# Tuning a minibinder against a Flavobacterium DUF5071 protein

The target is a DUF5071 domain-containing protein from *Flavobacterium columnare*, and the sequence used here may be a single domain of it. Its binding site spans helices and loops, mixing exposed aromatic side chains with charged ones.

Target sequence: MNKSNLIPKNKEDVEFIKELELQSIEKVKEVIEELLEWMQDGNWPQASLIANYLKPHLNYFEKEIINVLNTNDDMWKYWIMKSLVLNSNEMPSKKILDKISQICYNPTQDEKESEVDIVAYEILNKYTSLPRSSKSEP

Starting minibinder, 66 residues: RFKLDDDDLKWYFTEAAEANPEVREVLAEYGLVLDPDEALATFKGMSPEDQAKFAKLVRLAVMLAQ

The two are predicted to dock like this:
Amino acid sequence: MNKSNLIPKNKEDVEFIKELELQSIEKVKEVIEELLEWMQDGNWPQASLIANYLKPHLNYFEKEIINVLNTNDDMWKYWIMKSLVLNSNEMPSKKILDKISQICYNPTQDEKESEVDIVAYEILNKYTSLPRSSKSEP
Amino acid sequence: RFKLDDDDLKWYFTEAAEANPEVREVLAEYGLVLDPDEALATFKGMSPEDQAKFAKLVRLAVMLAQ
């Protein structure tokens, strides 16, 4: 299988999704990082196509998600958390939820400015019972 | 790998600015409230630091408008 057909060739390519949707998640392991890189700006049509394919398999690529959450690209974190984790069809793993909890309760200044901490709160609220917190809402 | 090309920038100068007051404010802050081709030329004359700051601010404005 030609793996280059499973990722967008350029910003105009939306045809890649037709080949990608035919594959089981196990067959595409080696391109998952590149697919996630296309989610760095969620306004691109490729980002939502990729999110729809990936989100039923959230826990299969747990390591790749955590790697994104460990970067300093806070807008990328925002889109991954909002489009994949918050909208997941399955319960996020403990490792994912633990990282989300760190962001929610101990955000960096840049994470606050990108509202990544707010998305973290939404995720925890959806999938766990949140303790009462002094964290203010807007 | 990820970089705003000329078509991305013109989208921020036009469609995004029309829809989003915060994008319009960022354009004004950087002196880019101009015809799209003039705004692009002005942007390309900015320092790499200012180009990166502008790109981050308009991307953030659109992201948070969701």

The starting binder met the site in two places. Its N-terminal loop and first helix lay against target Lys11, Glu34, Glu37, Gln40 and Trp44. Its fourth helix and C-terminus covered target Met75, Tyr78, Trp79, Ser114 and Glu115, with polar contacts to Gln40, Asp41 and Asn43.

All structures and effects on binding described here were predicted by computer, not measured in a laboratory. Each candidate was made by mutating the running best, initially the starting binder, and was then compared with it.

## 1. Leu4→Arg + Met63→Leu

Binder Leu4, in the N-terminal loop, had no steady target contact, while Met63 in helix 4 packed against target Met75, Tyr78, Trp79 and Ser114. The candidate was a far poorer predicted binder and was dropped. It had no reliable pose from which to read contacts. Branched leucine may fit that aromatic patch less well than flexible methionine, though the new charge at position 4 could also be responsible.

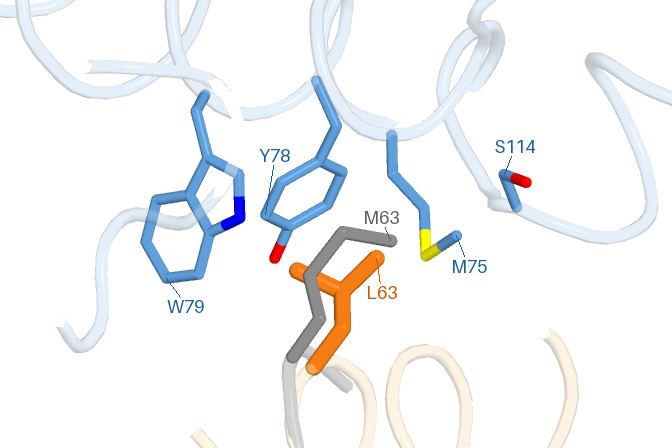
Met63→Leu laid onto the earlier pose, with the old side chain gray, the new one orange, and target Met75, Tyr78, Trp79 and Ser114 blue. Dashes in these pictures mark polar contacts in a single prediction; only those that persist from model to model count as bonds in the text.

## 2. Asp8→Gln + Leu60→Tyr

Binder Asp8 in helix 1 formed a salt bridge with target Lys11, and Leu60 in helix 4 rested on target Met75 and Ser114. The modelled interface deteriorated sharply, and neither mutation was kept. The binder could not be placed with confidence. Glutamine gives up the charge that pairs with lysine, and a rigid tyrosine ring may crowd its neighbours; either could explain the result.

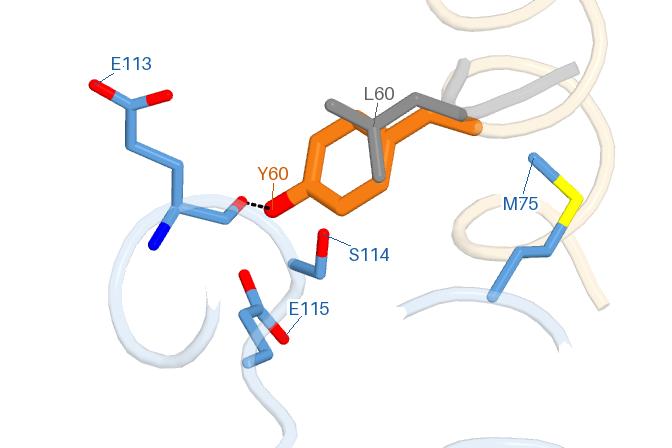
Leu60→Tyr with target Met75, Glu113, Ser114 and Glu115.

## 3. Leu4→Tyr + Met63→Asp

Binder Leu4 had no regular partner on the target, whereas Met63 lay against target Met75, Tyr78, Trp79 and Ser114. This pair gave a much poorer predicted binder, leaving the running best unchanged. No dependable pose emerged. Shedding water from a carboxylate is costly on a largely nonpolar surface, so the aspartate is a plausible cause, although it was not tested alone.

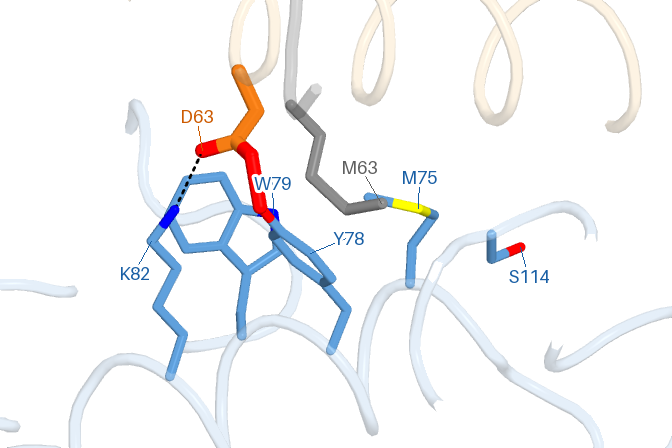
Met63→Asp with target Met75, Tyr78, Trp79, Lys82 and Ser114.

## 4. Lys3→Glu + Gln66→Tyr

Binder Lys3 made a backbone hydrogen bond to target Lys11, and the terminal Gln66 hydrogen-bonded to target Asn43. The modelled interface was about as good as before, and the mutations were not adopted. Glu3 kept the backbone bond despite the charge reversal. Tyr66 packed against target Trp79 instead of bonding to Asn43, perhaps an even trade.

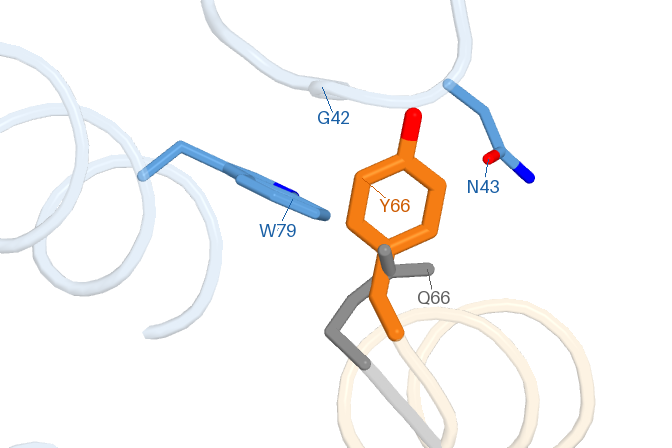
Gln66→Tyr with target Gly42, Asn43 and Trp79.

## 5. Arg1→Lys + Val62→Glu

Binder Arg1 formed salt bridges with target Glu34 and Glu37, while Val62 in helix 4 only grazed target Asn43. Predicted binding hardly moved, so the starting design stayed. Lys1 retained the bridge to Glu37 but not Glu34, and Glu62 remained at the fringe of Asn43. The Glu34 pairing seemed dispensable, as exposed salt bridges often are.

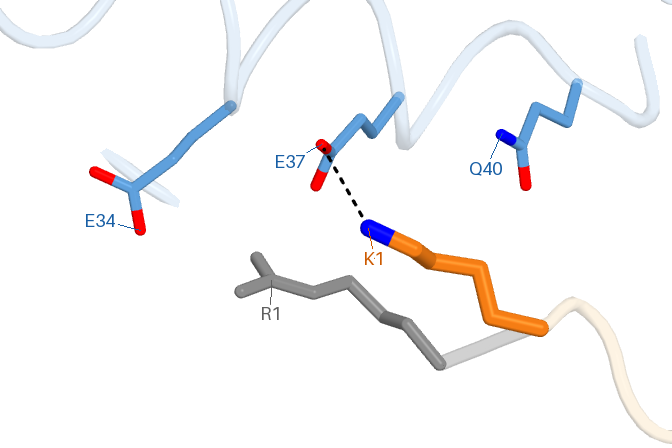
Arg1→Lys with target Glu34, Glu37 and Gln40.

## 6. Lys56→Ile + Met63→Tyr

In binder helix 4, Lys56 brushed target Met75, and Met63 sat among target Met75, Tyr78, Trp79 and Ser114. The modelled interface deteriorated severely, and the candidate was set aside. Its pose was too uncertain to interpret. Tyrosine may be too broad and stiff for the space methionine filled, but the loss of Lys56 cannot be ruled out as a cause.

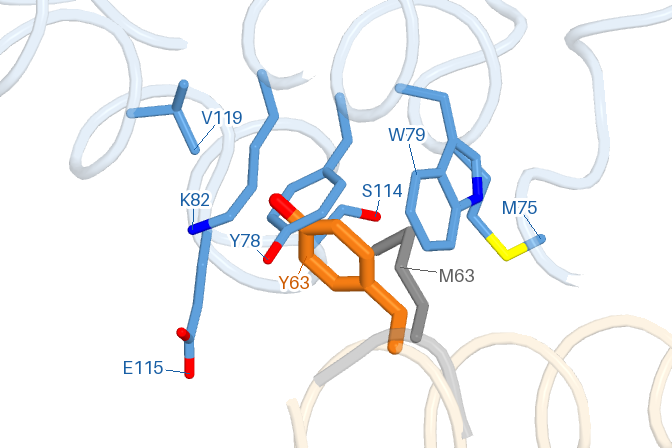
Met63→Tyr overlaid on the earlier pose, with target Met75, Tyr78, Trp79, Lys82, Ser114, Glu115 and Val119.

## 7. Met63→Ile + Gln66→Ser

Binder Met63 contacted the patch around target Tyr78 and Trp79, and Gln66 bonded to target Asn43. The result was a far poorer predicted binder, which was discarded. Again, no trustworthy pose was found. Position 66 had already tolerated tyrosine, so suspicion falls on Ile63. Methionine's slender, unbranched shape may matter here as much as its hydrophobicity.

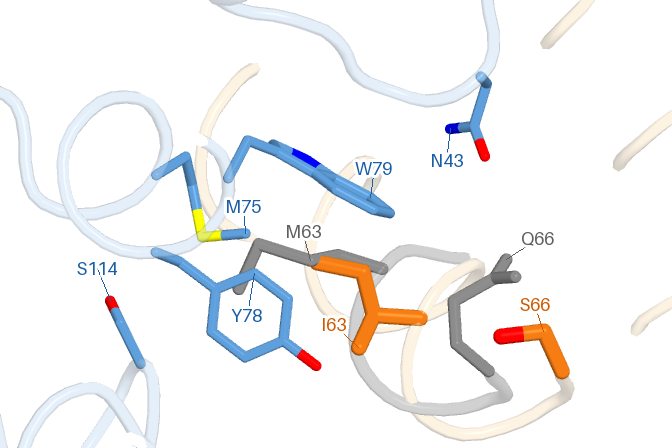
Met63→Ile + Gln66→Ser with target Asn43, Met75, Tyr78, Trp79 and Ser114.

## 8. Arg1→His + Asp8→Glu

Binder Arg1 paired with target Glu34 and Glu37, and Asp8 with target Lys11. The modelled interface improved, and this candidate became the running best.

His1 made no steady contact. Glu8 kept the Lys11 salt bridge, packed against that lysine and hydrogen-bonded to target Trp44. Elsewhere, binder Tyr12 gained hydrogen bonds to target Asp41 and Asn43, while binder Asp5 lost its bridge to Lys11. Glutamate's extra reach may explain its new contacts, but the improvement cannot be assigned to either mutation alone.

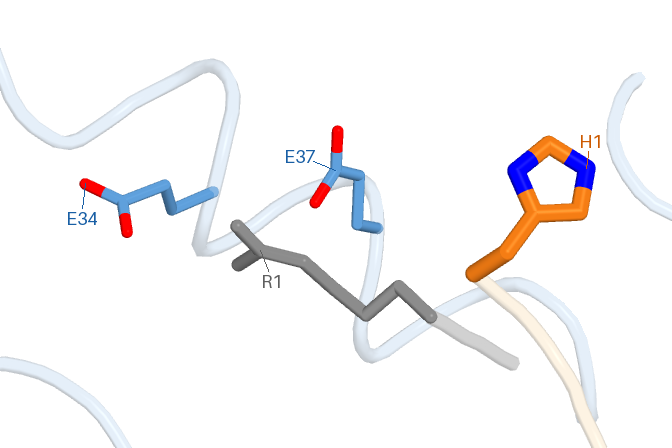
Arg1→His with target Glu34 and Glu37.

## 9. Glu8→Tyr

Binder Glu8 engaged target Lys11 through charge and packing, and hydrogen-bonded to target Trp44. With tyrosine there, the candidate was a much poorer predicted binder, so glutamate stayed. No convincing pose remained. This single mutation suggests that position 8 needs a negative charge for Lys11, lacks room for a ring, or both.

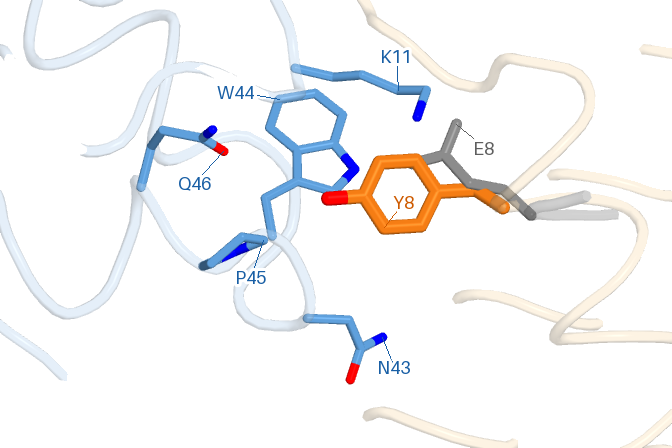
Glu8→Tyr with target Lys11, Asn43, Trp44, Pro45 and Gln46.

## 10. Phe2→Leu + Leu60→Arg

Binder Phe2 packed against target Gln40 and Trp44, and Leu60 against target Met75 and Ser114. The candidate was a better predicted binder, and both mutations were carried forward.

Leu2 kept the same partners. Arg60 formed salt bridges with target Asp74 and Glu113, lay along Glu113 and hydrogen-bonded to Ser114. Binder Lys56 also gained a bridge to Asp74, while hydrogen bonds from binder Tyr12 to target Asp41 and binder Gln66 to target Asn43 disappeared. Arginine plausibly suits this acidic rim by combining a stem that packs with a positive tip, although Leu2 may have contributed.

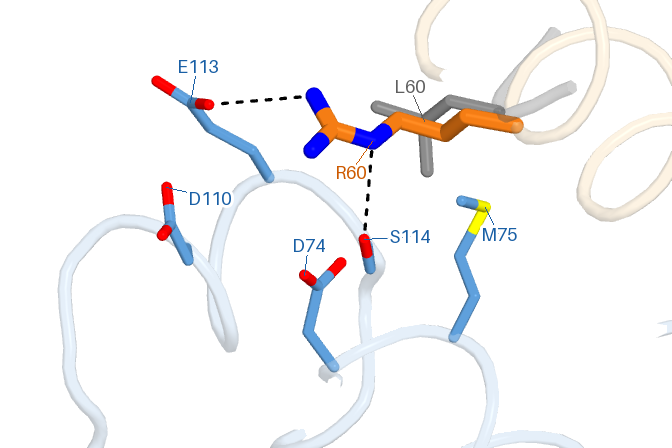
Leu60→Arg with target Asp74, Met75, Asp110, Glu113 and Ser114.

## 11. Tyr30→Phe + Leu57→Lys

Neither binder Tyr30 in helix 2 nor Leu57 in helix 4 touched the target consistently. The modelled interface deteriorated, and the pair was rejected. The new residues made no steady target contact either, so the contacts do not explain the decline. An effect on the binder's own helix packing is one possibility.

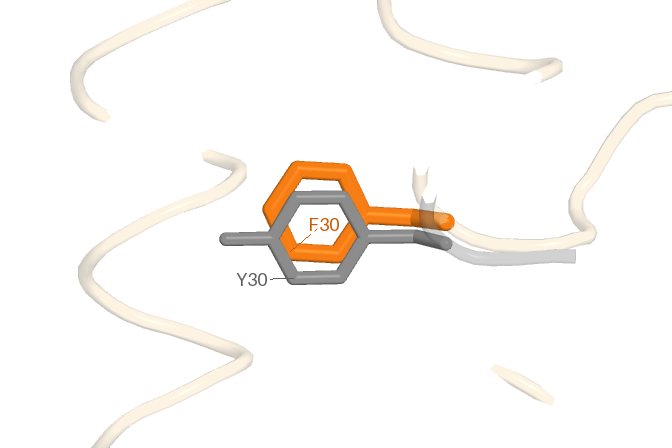
Tyr30→Phe, with no target residue close enough to be drawn.

## 12. Val26→Ile

Binder Val26, in helix 2, had no steady contact with the target. The candidate was a comparable predicted binder and was not retained. Ile26 also stayed clear of the target. Binder Lys56 lost salt bridges to target Asp74 and Asp110, suggesting that those pairings contributed little.

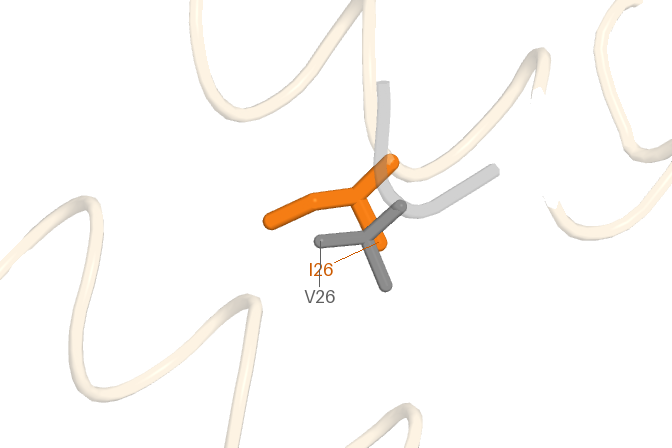
Val26→Ile, with no target residue within drawing range.

## 13. Glu8→Asp

Binder Glu8 contacted both target Lys11 and Trp44. Restoring the original aspartate left the modelled interface essentially level, and the running best kept Glu8. Asp8 held only the Lys11 salt bridge, while binder Asp5 regained its own bridge to that lysine, possibly compensating. In this background, the negative charge appeared to matter more than side-chain length.

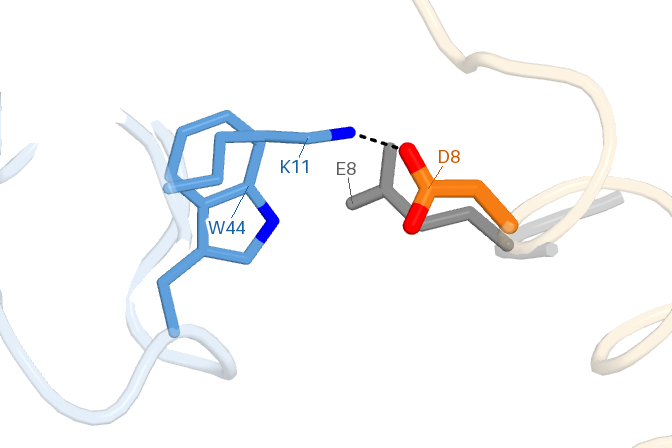
Glu8→Asp with target Lys11 and Trp44.

## 14. Lys3→Leu

Binder Lys3 bonded to target Lys11 through its backbone. The mutant was neither a better nor a poorer predicted binder, so lysine remained. Leu3 preserved the bond, though binder Lys56 lost its bridge to target Asp110. Lysine, glutamate and leucine had now all served at position 3, as expected for a main-chain contact.

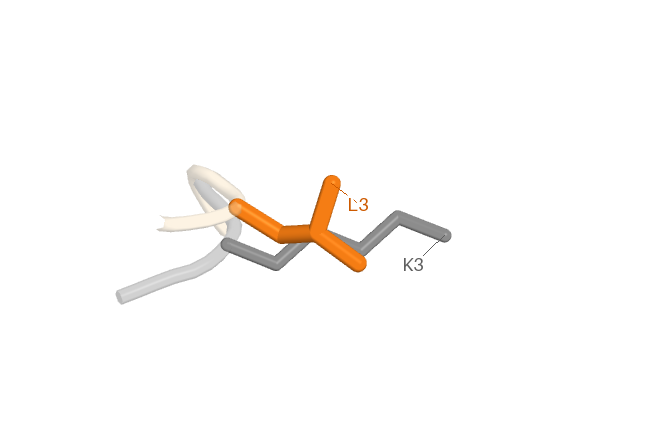
Lys3→Leu, with no target residue near enough to show.

## 15. Arg59→Leu

Binder Arg59 in helix 4 hydrogen-bonded to the backbone of target Gln40, formed a salt bridge with target Asp41, and packed against Asp41 and Met75. The modelled interface deteriorated drastically, and the mutation was dropped. With no reliable pose, the cause was unclear. Leucine cannot make arginine's polar contacts and apparently offered no fit that made up for them.

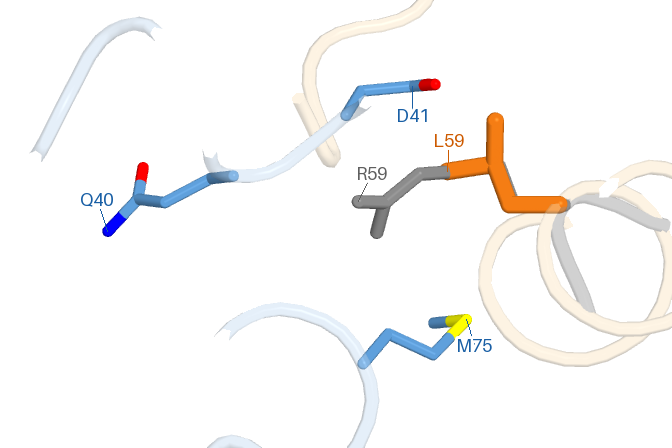
Arg59→Leu superimposed on the earlier pose, with target Gln40, Asp41 and Met75.

## 16. Arg59→Ile

The same binder arginine, linking target Gln40, Asp41 and Met75, was next replaced by isoleucine. This made a better predicted binder, which took over as the running best.

Ile59 packed only against Met75, but the binder's N-terminus shifted its contacts. His1 now rested on target Gln40, with a backbone hydrogen bond to it, and also hydrogen-bonded to target Asp73. Binder Leu2 left Gln40, Glu8 lost its hydrogen bond to target Trp44, and Lys56 lost its bridge to target Asp110.

Arginine's charge was therefore not essential. Isoleucine branches closer to the backbone than leucine, and that shape may have let the N-terminus settle in, although the contacts do not establish why the two isomers differed so much.

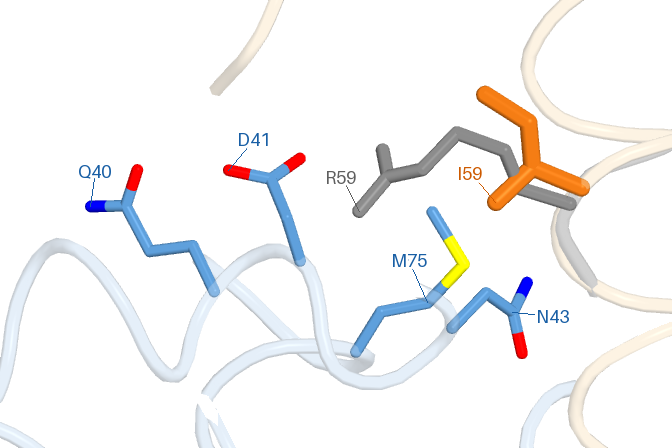
Arg59→Ile with target Gln40, Asp41, Asn43 and Met75.

## 17. Asp5→Ile + Tyr12→Val

Binder Asp5, in the N-terminal loop, only skimmed target Lys11. Tyr12 in helix 1 hydrogen-bonded to target Asn43 and packed against Trp44. The candidate was a far poorer predicted binder and was not kept. Its placement was unresolved. Valine has neither tyrosine's ring nor its hydroxyl, making it the likelier cause, but the mutations were not separated.

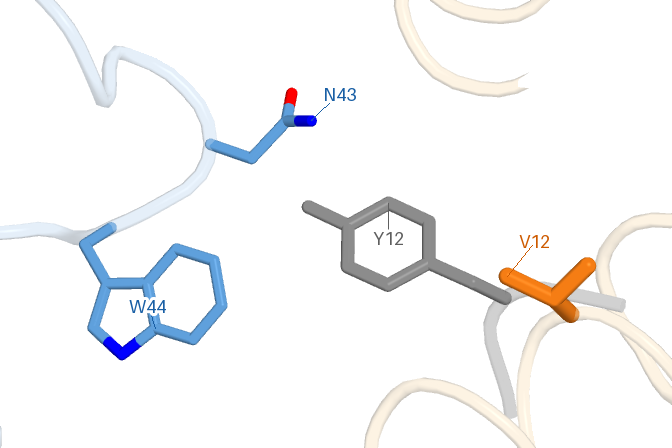
Tyr12→Val laid over the earlier pose, with target Asn43 and Trp44.

## 18. Arg60→Ser

Binder Arg60 now packed against target Met75, Glu113 and Ser114 and formed a salt bridge with Glu113. On mutation to serine, the modelled interface deteriorated greatly, so arginine stayed. The complex had no well-defined pose. Serine is probably too small to supply either the packing that leucine once offered or arginine's reach to the acidic rim.

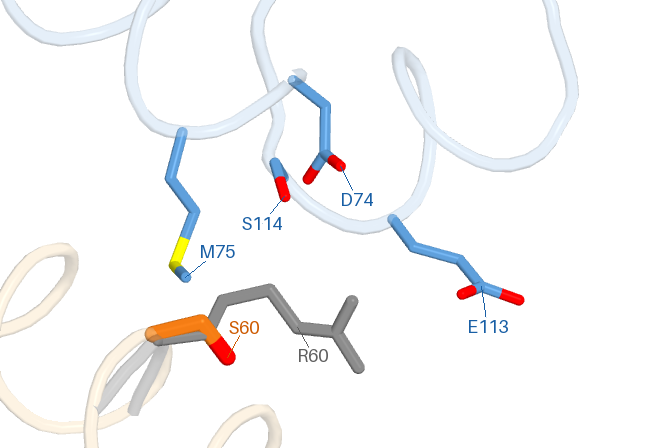
Arg60→Ser placed on the earlier pose, with target Asp74, Met75, Glu113 and Ser114.

## 19. Lys3→Tyr + Arg60→Ile

Binder Lys3 held target Lys11 through the backbone, while Arg60 spanned target Met75, Glu113 and Ser114. Together the mutations gave a much poorer predicted binder, and the running best stood. No credible pose was obtained. Given position 3's earlier tolerance, Ile60 is the stronger suspect. It removes the salt bridge, and its early branching may prevent the packing that leucine managed.

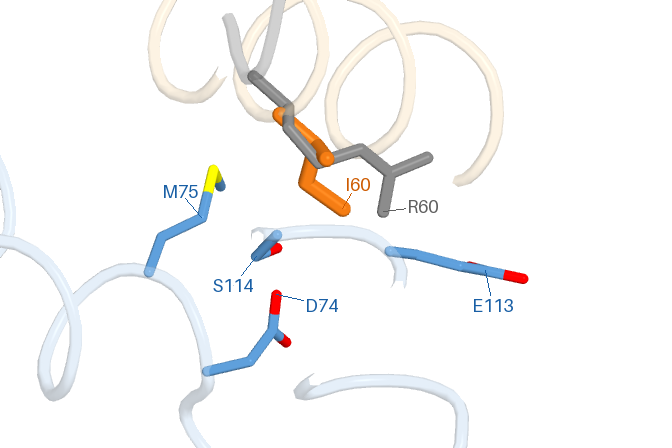
Arg60→Ile shown on the earlier pose, with target Asp74, Met75, Glu113 and Ser114.

## The final design

The overall best was candidate 16, carrying Arg1→His + Phe2→Leu + Asp8→Glu + Arg59→Ile + Leu60→Arg. It was a far better predicted binder than the starting design, and its interface was modelled with confidence.

Final sequence: HLKLDDDELKWYFTEAAEANPEVREVLAEYGLVLDPDEALATFKGMSPEDQAKFAKLVIRAVMLAQ

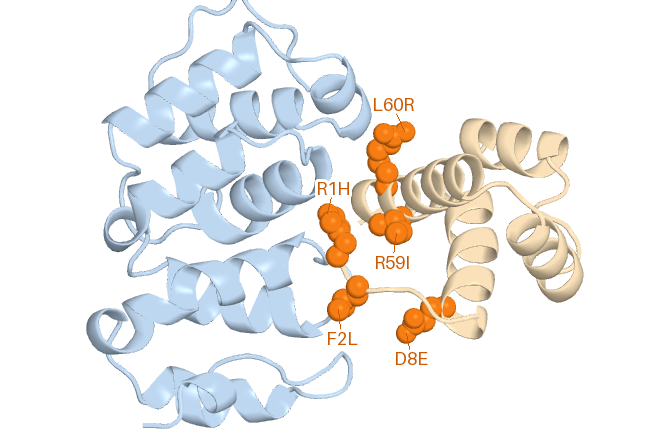
The whole final complex, with the target pale blue, the binder pale orange, and side chains that differ from the start as orange spheres.

## What this target wants from a binder

The predictions favor a helix that covers target Met75, Tyr78 and Trp79 with closely fitted side chains. Binder Met63 sat at the centre, flanked by Ile59 on Met75 and Leu64 on Tyr78 and Glu115. Every candidate that replaced Met63 was a far poorer predicted binder, though each also carried another mutation. Position 60 was best served by arginine, which both packed and paired with target Glu113.

Around target Lys11 and Trp44, the predictions favor an acidic residue at binder position 8 and, less certainly, tyrosine at 12 to contact target Asn43 and Trp44. The N-terminal loop completed the interface, with His1 against target Gln40 and Asp73, Leu2 among target Lys11, Trp38, Asp41 and Trp44, and Leu4 on Trp44. Position 3 contributed through its backbone and accepted varied side chains, while positions 62 and 66 also showed some freedom.

The clearest things to avoid, on these predictions, are tyrosine at binder position 8, leucine at 59 and serine at 60. Paired mutations also argue for caution with tyrosine or isoleucine at 60 and with any replacement of Met63. Similar hydrophobic residues should not be assumed interchangeable here, since leucine and isoleucine at position 59 moved predicted binding in opposite directions.